# Nanobody design against 7,8-dihydroneopterin aldolase

The target is 7,8-dihydroneopterin aldolase from an unclassified member of the candidate division Zixibacteria.

Target sequence: MAQQERIATLRLMNMTFYGYHGASAAEKETGRRFEVDCEFTLDIARAAQSDSLEDTISYVDVYKVIEETLNNSKFNLMETLCENMADAIYNSFRMKSLRLKVRKMIPPVPGNIDYLEIETVRNS

Starting nanobody, numbered sequentially along the chain: QVQLQESGGGLVQAGGSLRLSCAASGSVSSINYAGWYRQAPGKQREFVAISLGRLTLYAGSVKGRFTISRDNAKNTVYLQMNSLEPEDTAVYYCNVGINGNNYWGQGTQVTVSA

This is the structural model for those sequences.
């Protein structure tokens, strides 16, 4: 019998960063707090038997990609930030699916809202 | 429209070195990230290396032997492969993020003989 896939979900929730993404002068000068949720699925059959980091996706490395995208890129649009981050993650790791949420806290919109959130997905 | 041209593959003896290149042409404004993957016959495609800003990551099986680098002026990504082993035999694919889009090369064969 061929080895059966065992699909699991791993979630990195509410990772926080300070960044300067945005089209307004205020955002570019003072920045905003950003939050990221990253959820991905993967086949864990081999890793569950070997107990070896080499047989799974390192969530520390996923975090590093997210952090680098936030800290060393500057985007005007949340769409661009989220899509580039998702592509970098999805294409750098062998995951089955990805759901990525990026939140900009206290965005410069008329009125009072807690955050703007964009969500994107990738599937195999 | 972006086209990727991979080169530098071939046949090499174990212990040897190869340098892969992946040149991007067409409507290229900037490369946001770049990476290399490989696929051996009958195996799943596996991650080899990524370059994103100041971050470089490597698969454990190649760490210390392979080096990813970029020449942004030429829109070219490189993979220097040293101390090659027969287990490194695979088709190598470059993957780049350009203008918010994802592109894959056609692949280049690397064969490492004993």
């Amino acid at each position: 019998m061929a080895q059966q896939e065992r699909i699991a979900t791993l979630r990195l929730m509410n990772m926080t960063f300070y960044g300067y993404h945005g089209a307004s002068a205020a955002e570019k000068e003072t920045g905003r707090r950003f939050e990221v949720d990253c959820e991905f699925t993967l086949d864990i059959a081999r890793a569950a038997q070997s107990d070896s980091l080499e047989d799974t996706i390192s969530y520390v490395d996923v975090y590093k990609v997210i952090e680098e995208t936030l800290n060393n890129s500057k985007f005007n649009l949340m769409e661009t930030l989220c899509e580039n981050m998702a592509d970098a993650i999805y294409n750098s790791f062998r995951m089955k699916s990805l759901r990525l949420k990026v939140r900009k806290m206290i965005p410069p919109v008329p009125g009072n809202i807690d955050y703007l959130e964009i969500e994107t997905v990738r599937n195999s | 429209q972006v086209q990727l041209q991979e080169s530098g593959g071939g046949l090499v003896q174990a212990g040897g070195s190869l340098r892969l290149s992946c040149a991007a042409s067409g409507s290229v404004s900037s490369i946001n990230y770049a990476g290399w993957y490989r696929q051996a016959p009958g195996k799943q495609r596996e991650f080899v290396a990524i370059s994103l800003g100041r971050l470089t990551l490597y698969a454990g099986s190649v760490k210390g032997r392979f080096t990813i680098s970029r020449d942004n002026a030429k829109n070219t990504v490189y993979l220097q492969m040293n101390s090659l082993e027969p287990e490194d035999t695979a088709v190598y694919y470059c993957n780049v993020g350009i203008n918010g889009n994802n592109y894959w090369g056609q692949g280049t064969q690397v064969t490492v003989s004993a």

All structures and binding outcomes here come from computation, not from experiment.

## CDR2 and the helix around the target's Glu68

What does Arg54Tyr do to the starting design, our first reference? The nanobody's Arg54, in CDR2, hydrogen-bonds to the target's Asn72 and, through its backbone, to Glu68. The predicted effect is negative, and the variant has no reliable placement on the target. A rigid, neutral ring may suit this polar, acidic spot less well than a flexible, positive side chain.

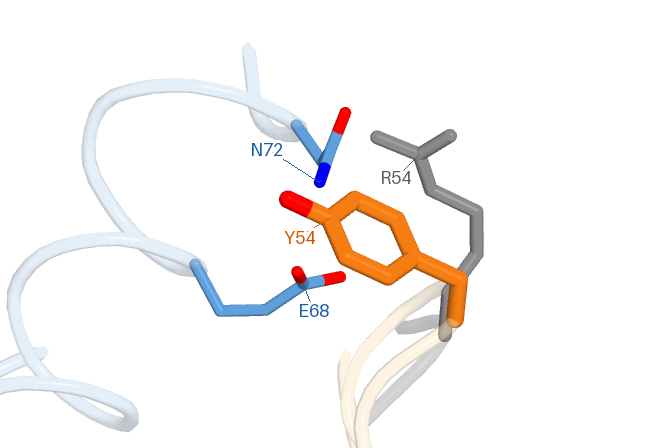
Arg54Tyr beside the target's Glu68 and Asn72, with the old side chain gray, the new one orange and target residues blue. Only one of the repeated predictions is pictured each time, with dashes for its possible hydrogen bonds; the discussion ignores those that don't recur across predictions.

How does Ile50Glu compare? Ile50, at the start of CDR2, only grazes the target's Ala88 and Ser92. This replacement has a negative predicted effect and leaves the binding arrangement uncertain. Even a lightly touching residue can be sheltered from water, and a carboxylate here would probably lack a compensating partner.

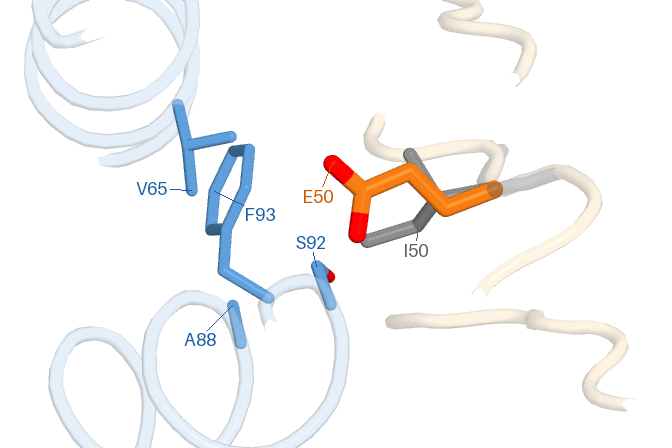
Ile50Glu near the target's Ala88 and Ser92, with the variant laid onto the earlier design's pose.

What happens with Leu52Arg? The binder's Leu52 rests against Val65 and Glu68 on a target helix. The predicted effect is negative, with no dependable model of the complex. Although arginine could in principle pair with Glu68, the site seems to prefer a compact hydrocarbon side chain that covers Val65.

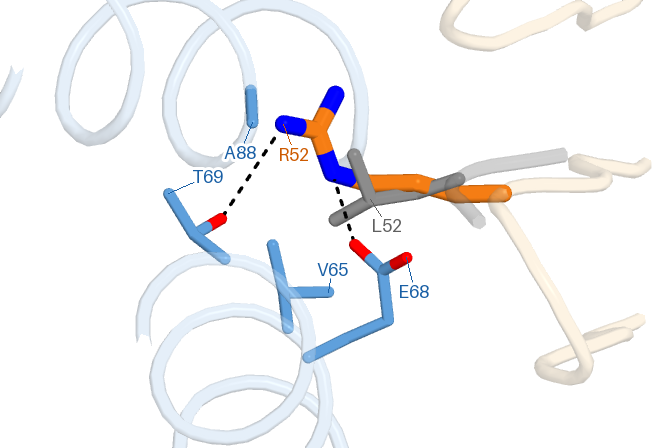
Leu52Arg with the target's Val65, Glu68, Thr69 and Ala88.

## CDR1, CDR3 and the surface around the target's Asn84

What comes of Asn32Asp? In CDR1, Asn32 makes only glancing contact with the target's Asn84. The predicted effect is neutral, so the reference stays. Asp32 lies against the target's Phe75 and Asn84 and hydrogen-bonds to the latter, while the framework's Tyr37 gains a hydrogen bond to the target's Ser92. The cost of stripping water from a charged group may offset these additions.

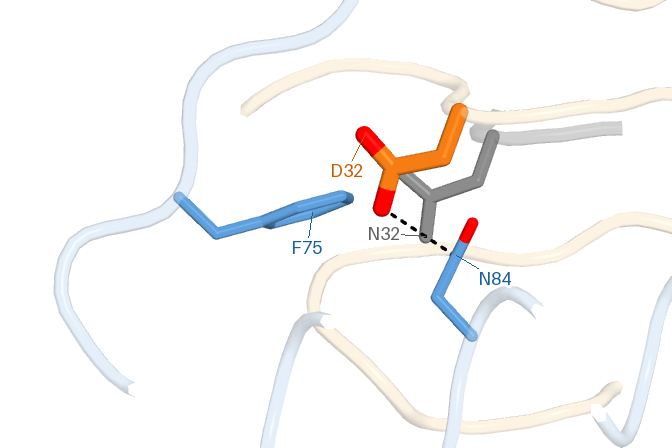
Asn32Asp next to the target's Phe75 and Asn84.

How does Asn32Tyr + Tyr33Trp fare? The binder's Asn32 brushes the target's Asn84, while Tyr33 sits against Asp87 and Ala88 and hydrogen-bonds to Asn91. Together they have a positive predicted effect, and this variant becomes the reference.

Tyr32 contacts the target's Phe75 and Asn84, and Trp33 still covers Asp87 and Ala88 but lacks the bond to Asn91. Elsewhere, the binder's Asn102 comes against Asp87, and its Arg54 loses the bond to Asn72. Broader aromatic coverage may explain the gain, though this variant cannot assign it to either replacement.

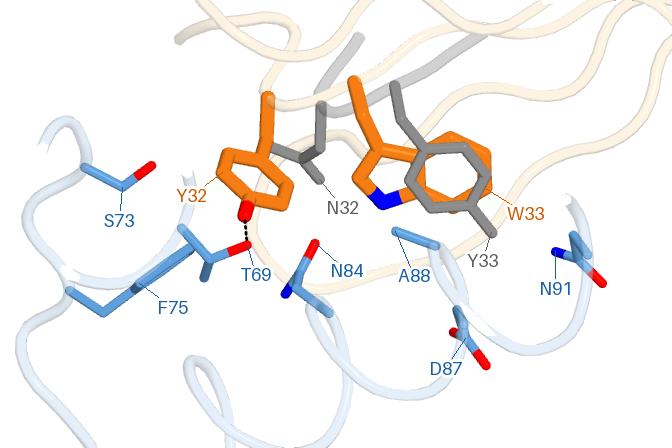
Asn32Tyr + Tyr33Trp with target residues including Phe75, Asn84, Asp87, Ala88 and Asn91.

What does Trp33Asn do to this reference? The binder's Trp33 lies over the target's Asp87 and Ala88. Here the predicted effect is negative. Asn33 merely skims Asp87, Ala88, Asn91 and Ser92, and the return of the bond from the binder's Arg54 to Asn72 does not compensate. A small amide probably cannot fill the space that the indole ring covers.

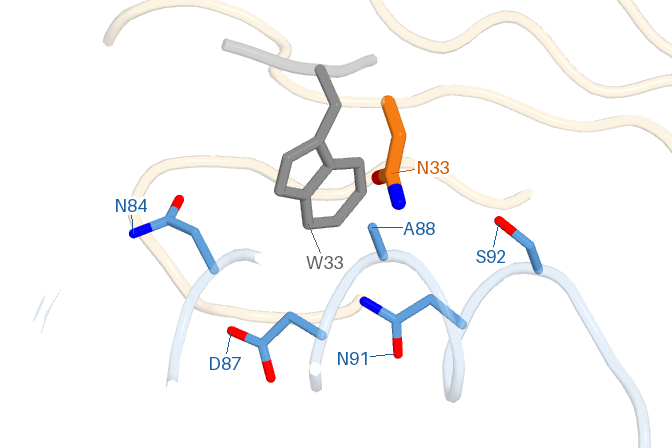
Trp33Asn beside the target's Asn84, Asp87, Ala88, Asn91 and Ser92.

What follows from Asn99Leu? Asn99, in CDR3, has no consistent contact with the target. The predicted effect is positive, and Leu99 joins Tyr32 and Trp33 in the reference. The leucine reaches the target's Thr80, and the binder's Asn102 gains a hydrogen bond to Asp87. A nonpolar side chain likely extends the buried surface and may help settle the loop.

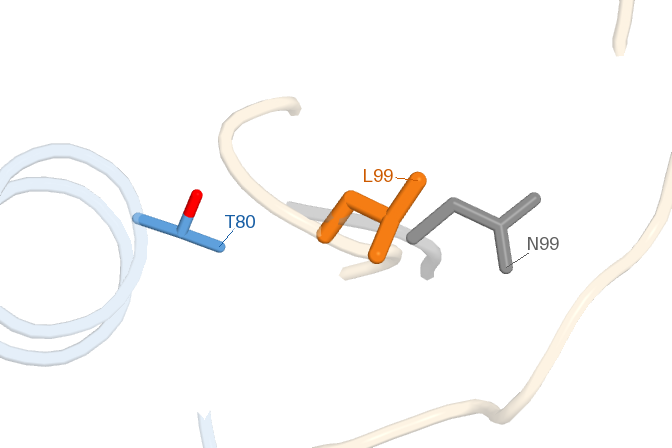
Asn99Leu next to the target's Thr80.

What about Tyr32Asn, which restores the starting residue? The binder's Tyr32 leans on the target's Phe75 and Asn84. The predicted effect is strongly positive, giving a new reference that keeps Trp33 and Leu99.

Asn32 holds both contacts and adds a hydrogen bond to Asn84, while Leu99 now reaches Phe75 too. The binder's Trp33 loses a hydrogen bond to Asn84, although it does bond to that residue's backbone in the resulting design. The smaller side chain may leave room for Leu99 against Phe75. This also hints that Trp33 drove the earlier paired gain, but Leu99 was absent then.

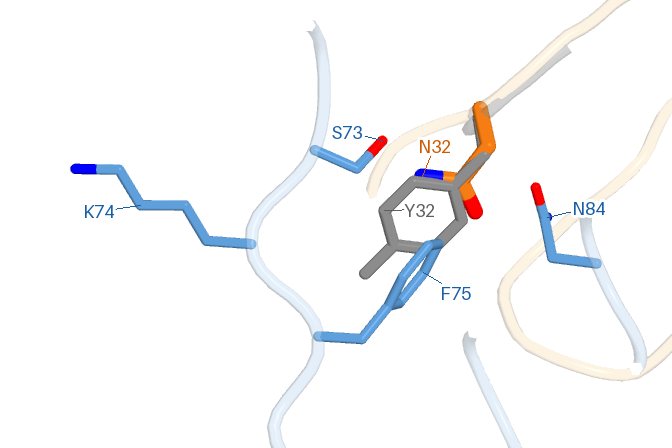
Tyr32Asn with the target's Ser73, Lys74, Phe75 and Asn84.

## The helical face from the target's Asp61 to Asn91

How does Arg54Phe + Leu55Gly turn out? The binder's Arg54 bonds through its backbone to the target's Glu68, and Leu55 spans Lys64, Val65 and Glu68. A strongly negative effect is predicted, and the complex cannot be placed with confidence. Glycine removes a nonpolar contact surface, and phenylalanine echoes the earlier tyrosine at position 54, so either or both may be responsible.

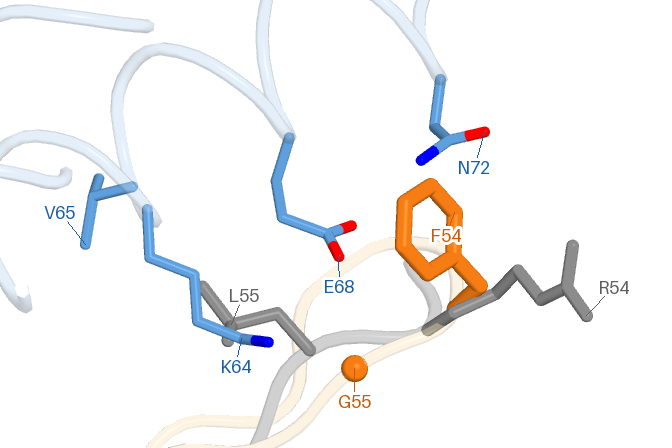
Arg54Phe + Leu55Gly beside the target's Lys64, Val65, Glu68 and Asn72.

What is the result of Trp33Gly + Leu57Arg? The binder's Trp33 covers the target's Asp87 and Ala88 and bonds to the backbone of Asn84, while Leu57, in CDR2, touches Asp61. The predicted effect is strongly negative, and no trustworthy arrangement emerges. Losing the indole is a plausible cause, given Trp33Asn. Any attraction between Arg57 and Asp61 fails to rescue the pair, but the arginine's own effect is unknown.

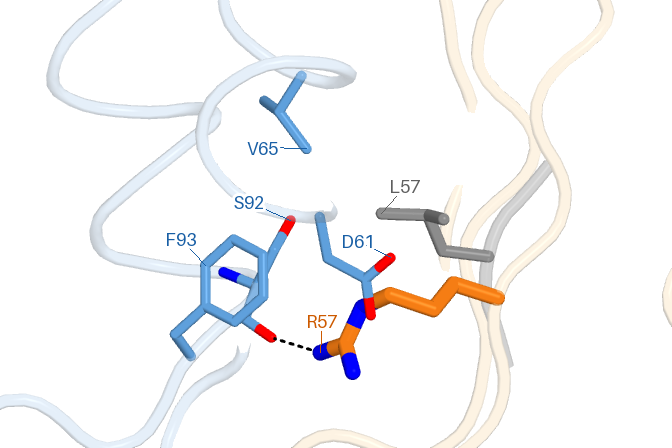
Leu57Arg with the target's Asp61, Val65, Ser92 and Phe93.

What does Asn95Asp change? Asn95, at the base of CDR3, hydrogen-bonds to the target's Asn91. Its replacement has a large negative predicted effect. The nanobody docks differently, with Asp95 forming a salt bridge to the target's Lys64. Aspartate cannot donate a hydrogen bond as the amide can, and it may be repelled by the target's Asp87 in the original orientation. A new salt bridge need not mean a better interface.

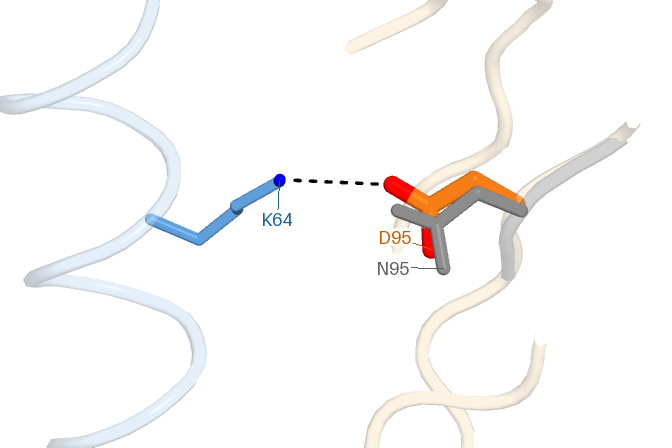
Asn95Asp and the target's Lys64, with the old binder laid onto the new pose.

How does Trp33Val + Leu57Ile compare with the reference? The binder's Trp33 contacts the target's Asn84 backbone, Asp87 and Ala88, and Leu57 meets Asp61. The predicted effect is sharply negative, leaving the docking unresolved. Both new residues are hydrophobic, but valine has neither the indole's area nor its hydrogen-bond donor. That could account for the drop, although isoleucine's share cannot be separated.

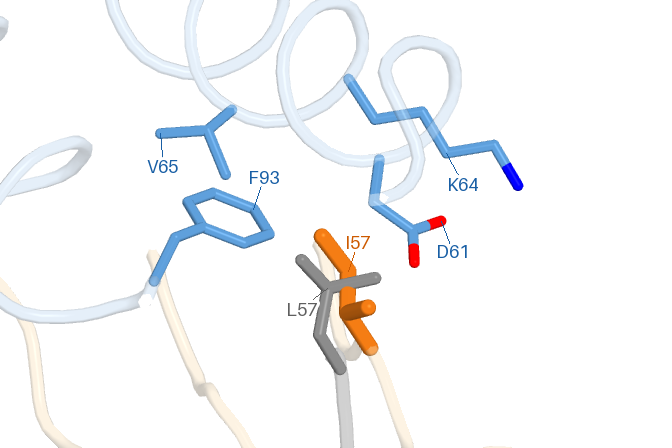
Leu57Ile near the target's Asp61, Lys64, Val65 and Phe93.

What happens with Leu52Gly? The binder's Leu52 still nestles against the target's Val65 and Glu68. The predicted effect is strongly negative, with no convincing bound model. Glycine probably leaves a gap and loosens CDR2. Taken with Leu52Arg, this suggests that the position needs nonpolar bulk of about leucine's size.

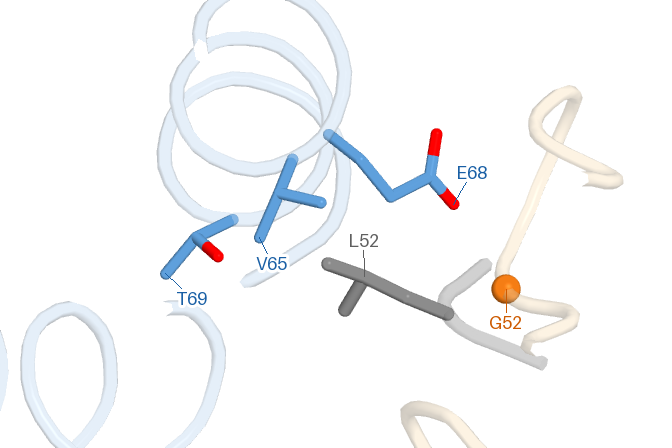
Leu52Gly beside the target's Val65, Glu68 and Thr69.

What does Gly97Arg bring? Gly97, in CDR3, has only faint contact with the target's Asn84. For this variant the predicted effect is very negative, and its position on the target is uncertain. That faint contact does little to explain the result, but arginine may crowd the interface or disturb a loop shape that relies on glycine.

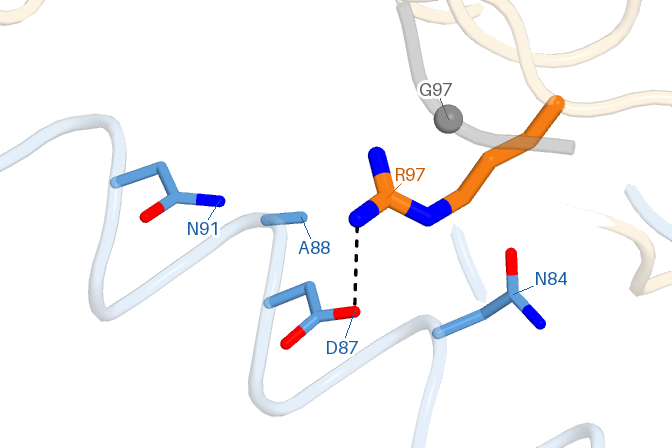
Gly97Arg with the target's Asn84, Asp87, Ala88 and Asn91.

How does Leu55Ile fare? The binder's Leu55 lies across the target's Lys64, Val65 and Glu68. The predicted effect is strongly negative. Ile55 keeps Lys64 and Glu68 but loses Val65, perhaps because branching closer to the backbone shortens its reach. That visible change is modest for so large a drop and may not be the whole explanation.

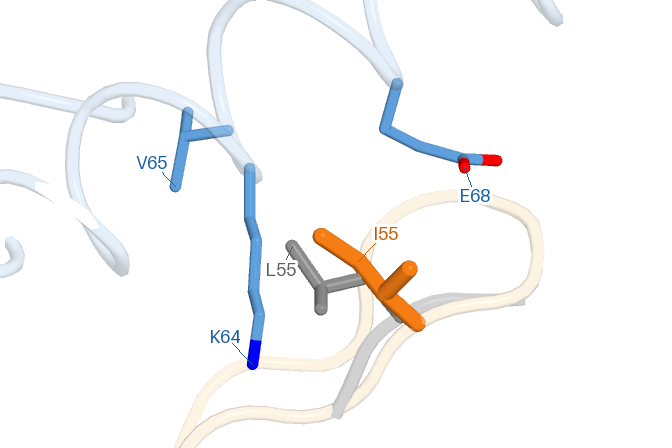
Leu55Ile next to the target's Lys64, Val65 and Glu68.

What comes of Gly53Ala + Leu57Asn? The binder's Gly53 lightly brushes the target's Glu68 and Asn72, and Leu57 rests on Asp61. The pair has a large negative predicted effect and yields no well-defined complex. An added methyl group may strain the CDR2 turn, or asparagine may give up useful nonpolar contact, but neither is tested alone.

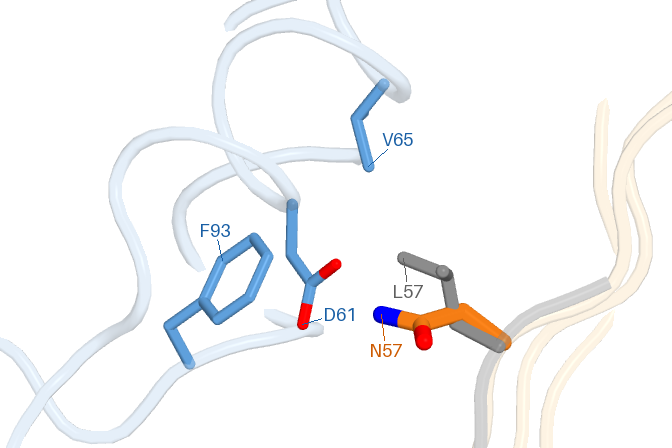
Leu57Asn near the target's Asp61, Val65 and Phe93.

## The whole interface

The best design is the reference reached with Tyr32Asn. It differs from the start only by Tyr33Trp + Asn99Leu, is predicted to bind far better, and has a confidently modelled interface.

Final sequence: QVQLQESGGGLVQAGGSLRLSCAASGSVSSINWAGWYRQAPGKQREFVAISLGRLTLYAGSVKGRFTISRDNAKNTVYLQMNSLEPEDTAVYYCNVGILGNNYWGQGTQVTVSA

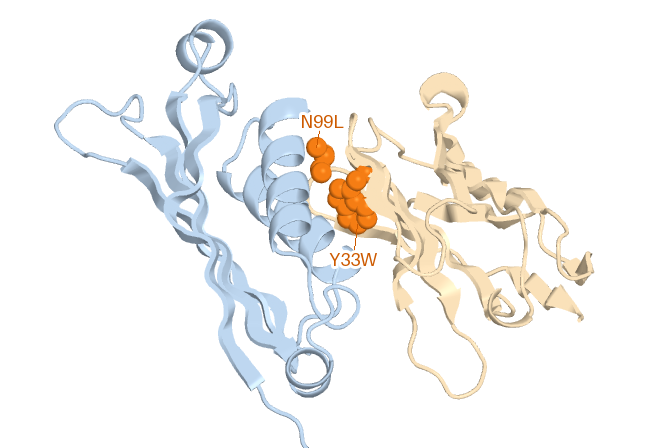
The final complex, with the target pale blue, the binder pale orange and the side chains that differ from the start as orange spheres.

## What the target wants from a binder

Along the target's Lys64, Val65 and Glu68, the predictions favor leucine at binder positions 52 and 55, and arginine over tyrosine at 54. Leu57 contacts the target's Asp61, but its importance is less certain because it is never replaced alone.

Over the target's Asp87 and Ala88, they favor a large aromatic side chain at binder position 33, with tryptophan also bonding to the Asn84 backbone. Beside it, a small polar Asn32 and a nonpolar Leu99 share the target's Phe75, with the leucine extending to Thr80. The binder's neutral amides Asn95 and Asn102 bond to the target's Asn91, and Asn102 also bonds to Asp87. The framework's Tyr37 and Phe47, neither of them varied, meet the target's Asn91 and Ser92, respectively.

The predictions argue against acids at binder positions 50 and 95, arginine at 52 or 97, small residues at 33 or 52, and tyrosine at 32 alongside Leu99. They favor a close fit of shape, down to the choice of leucine over isoleucine at 55.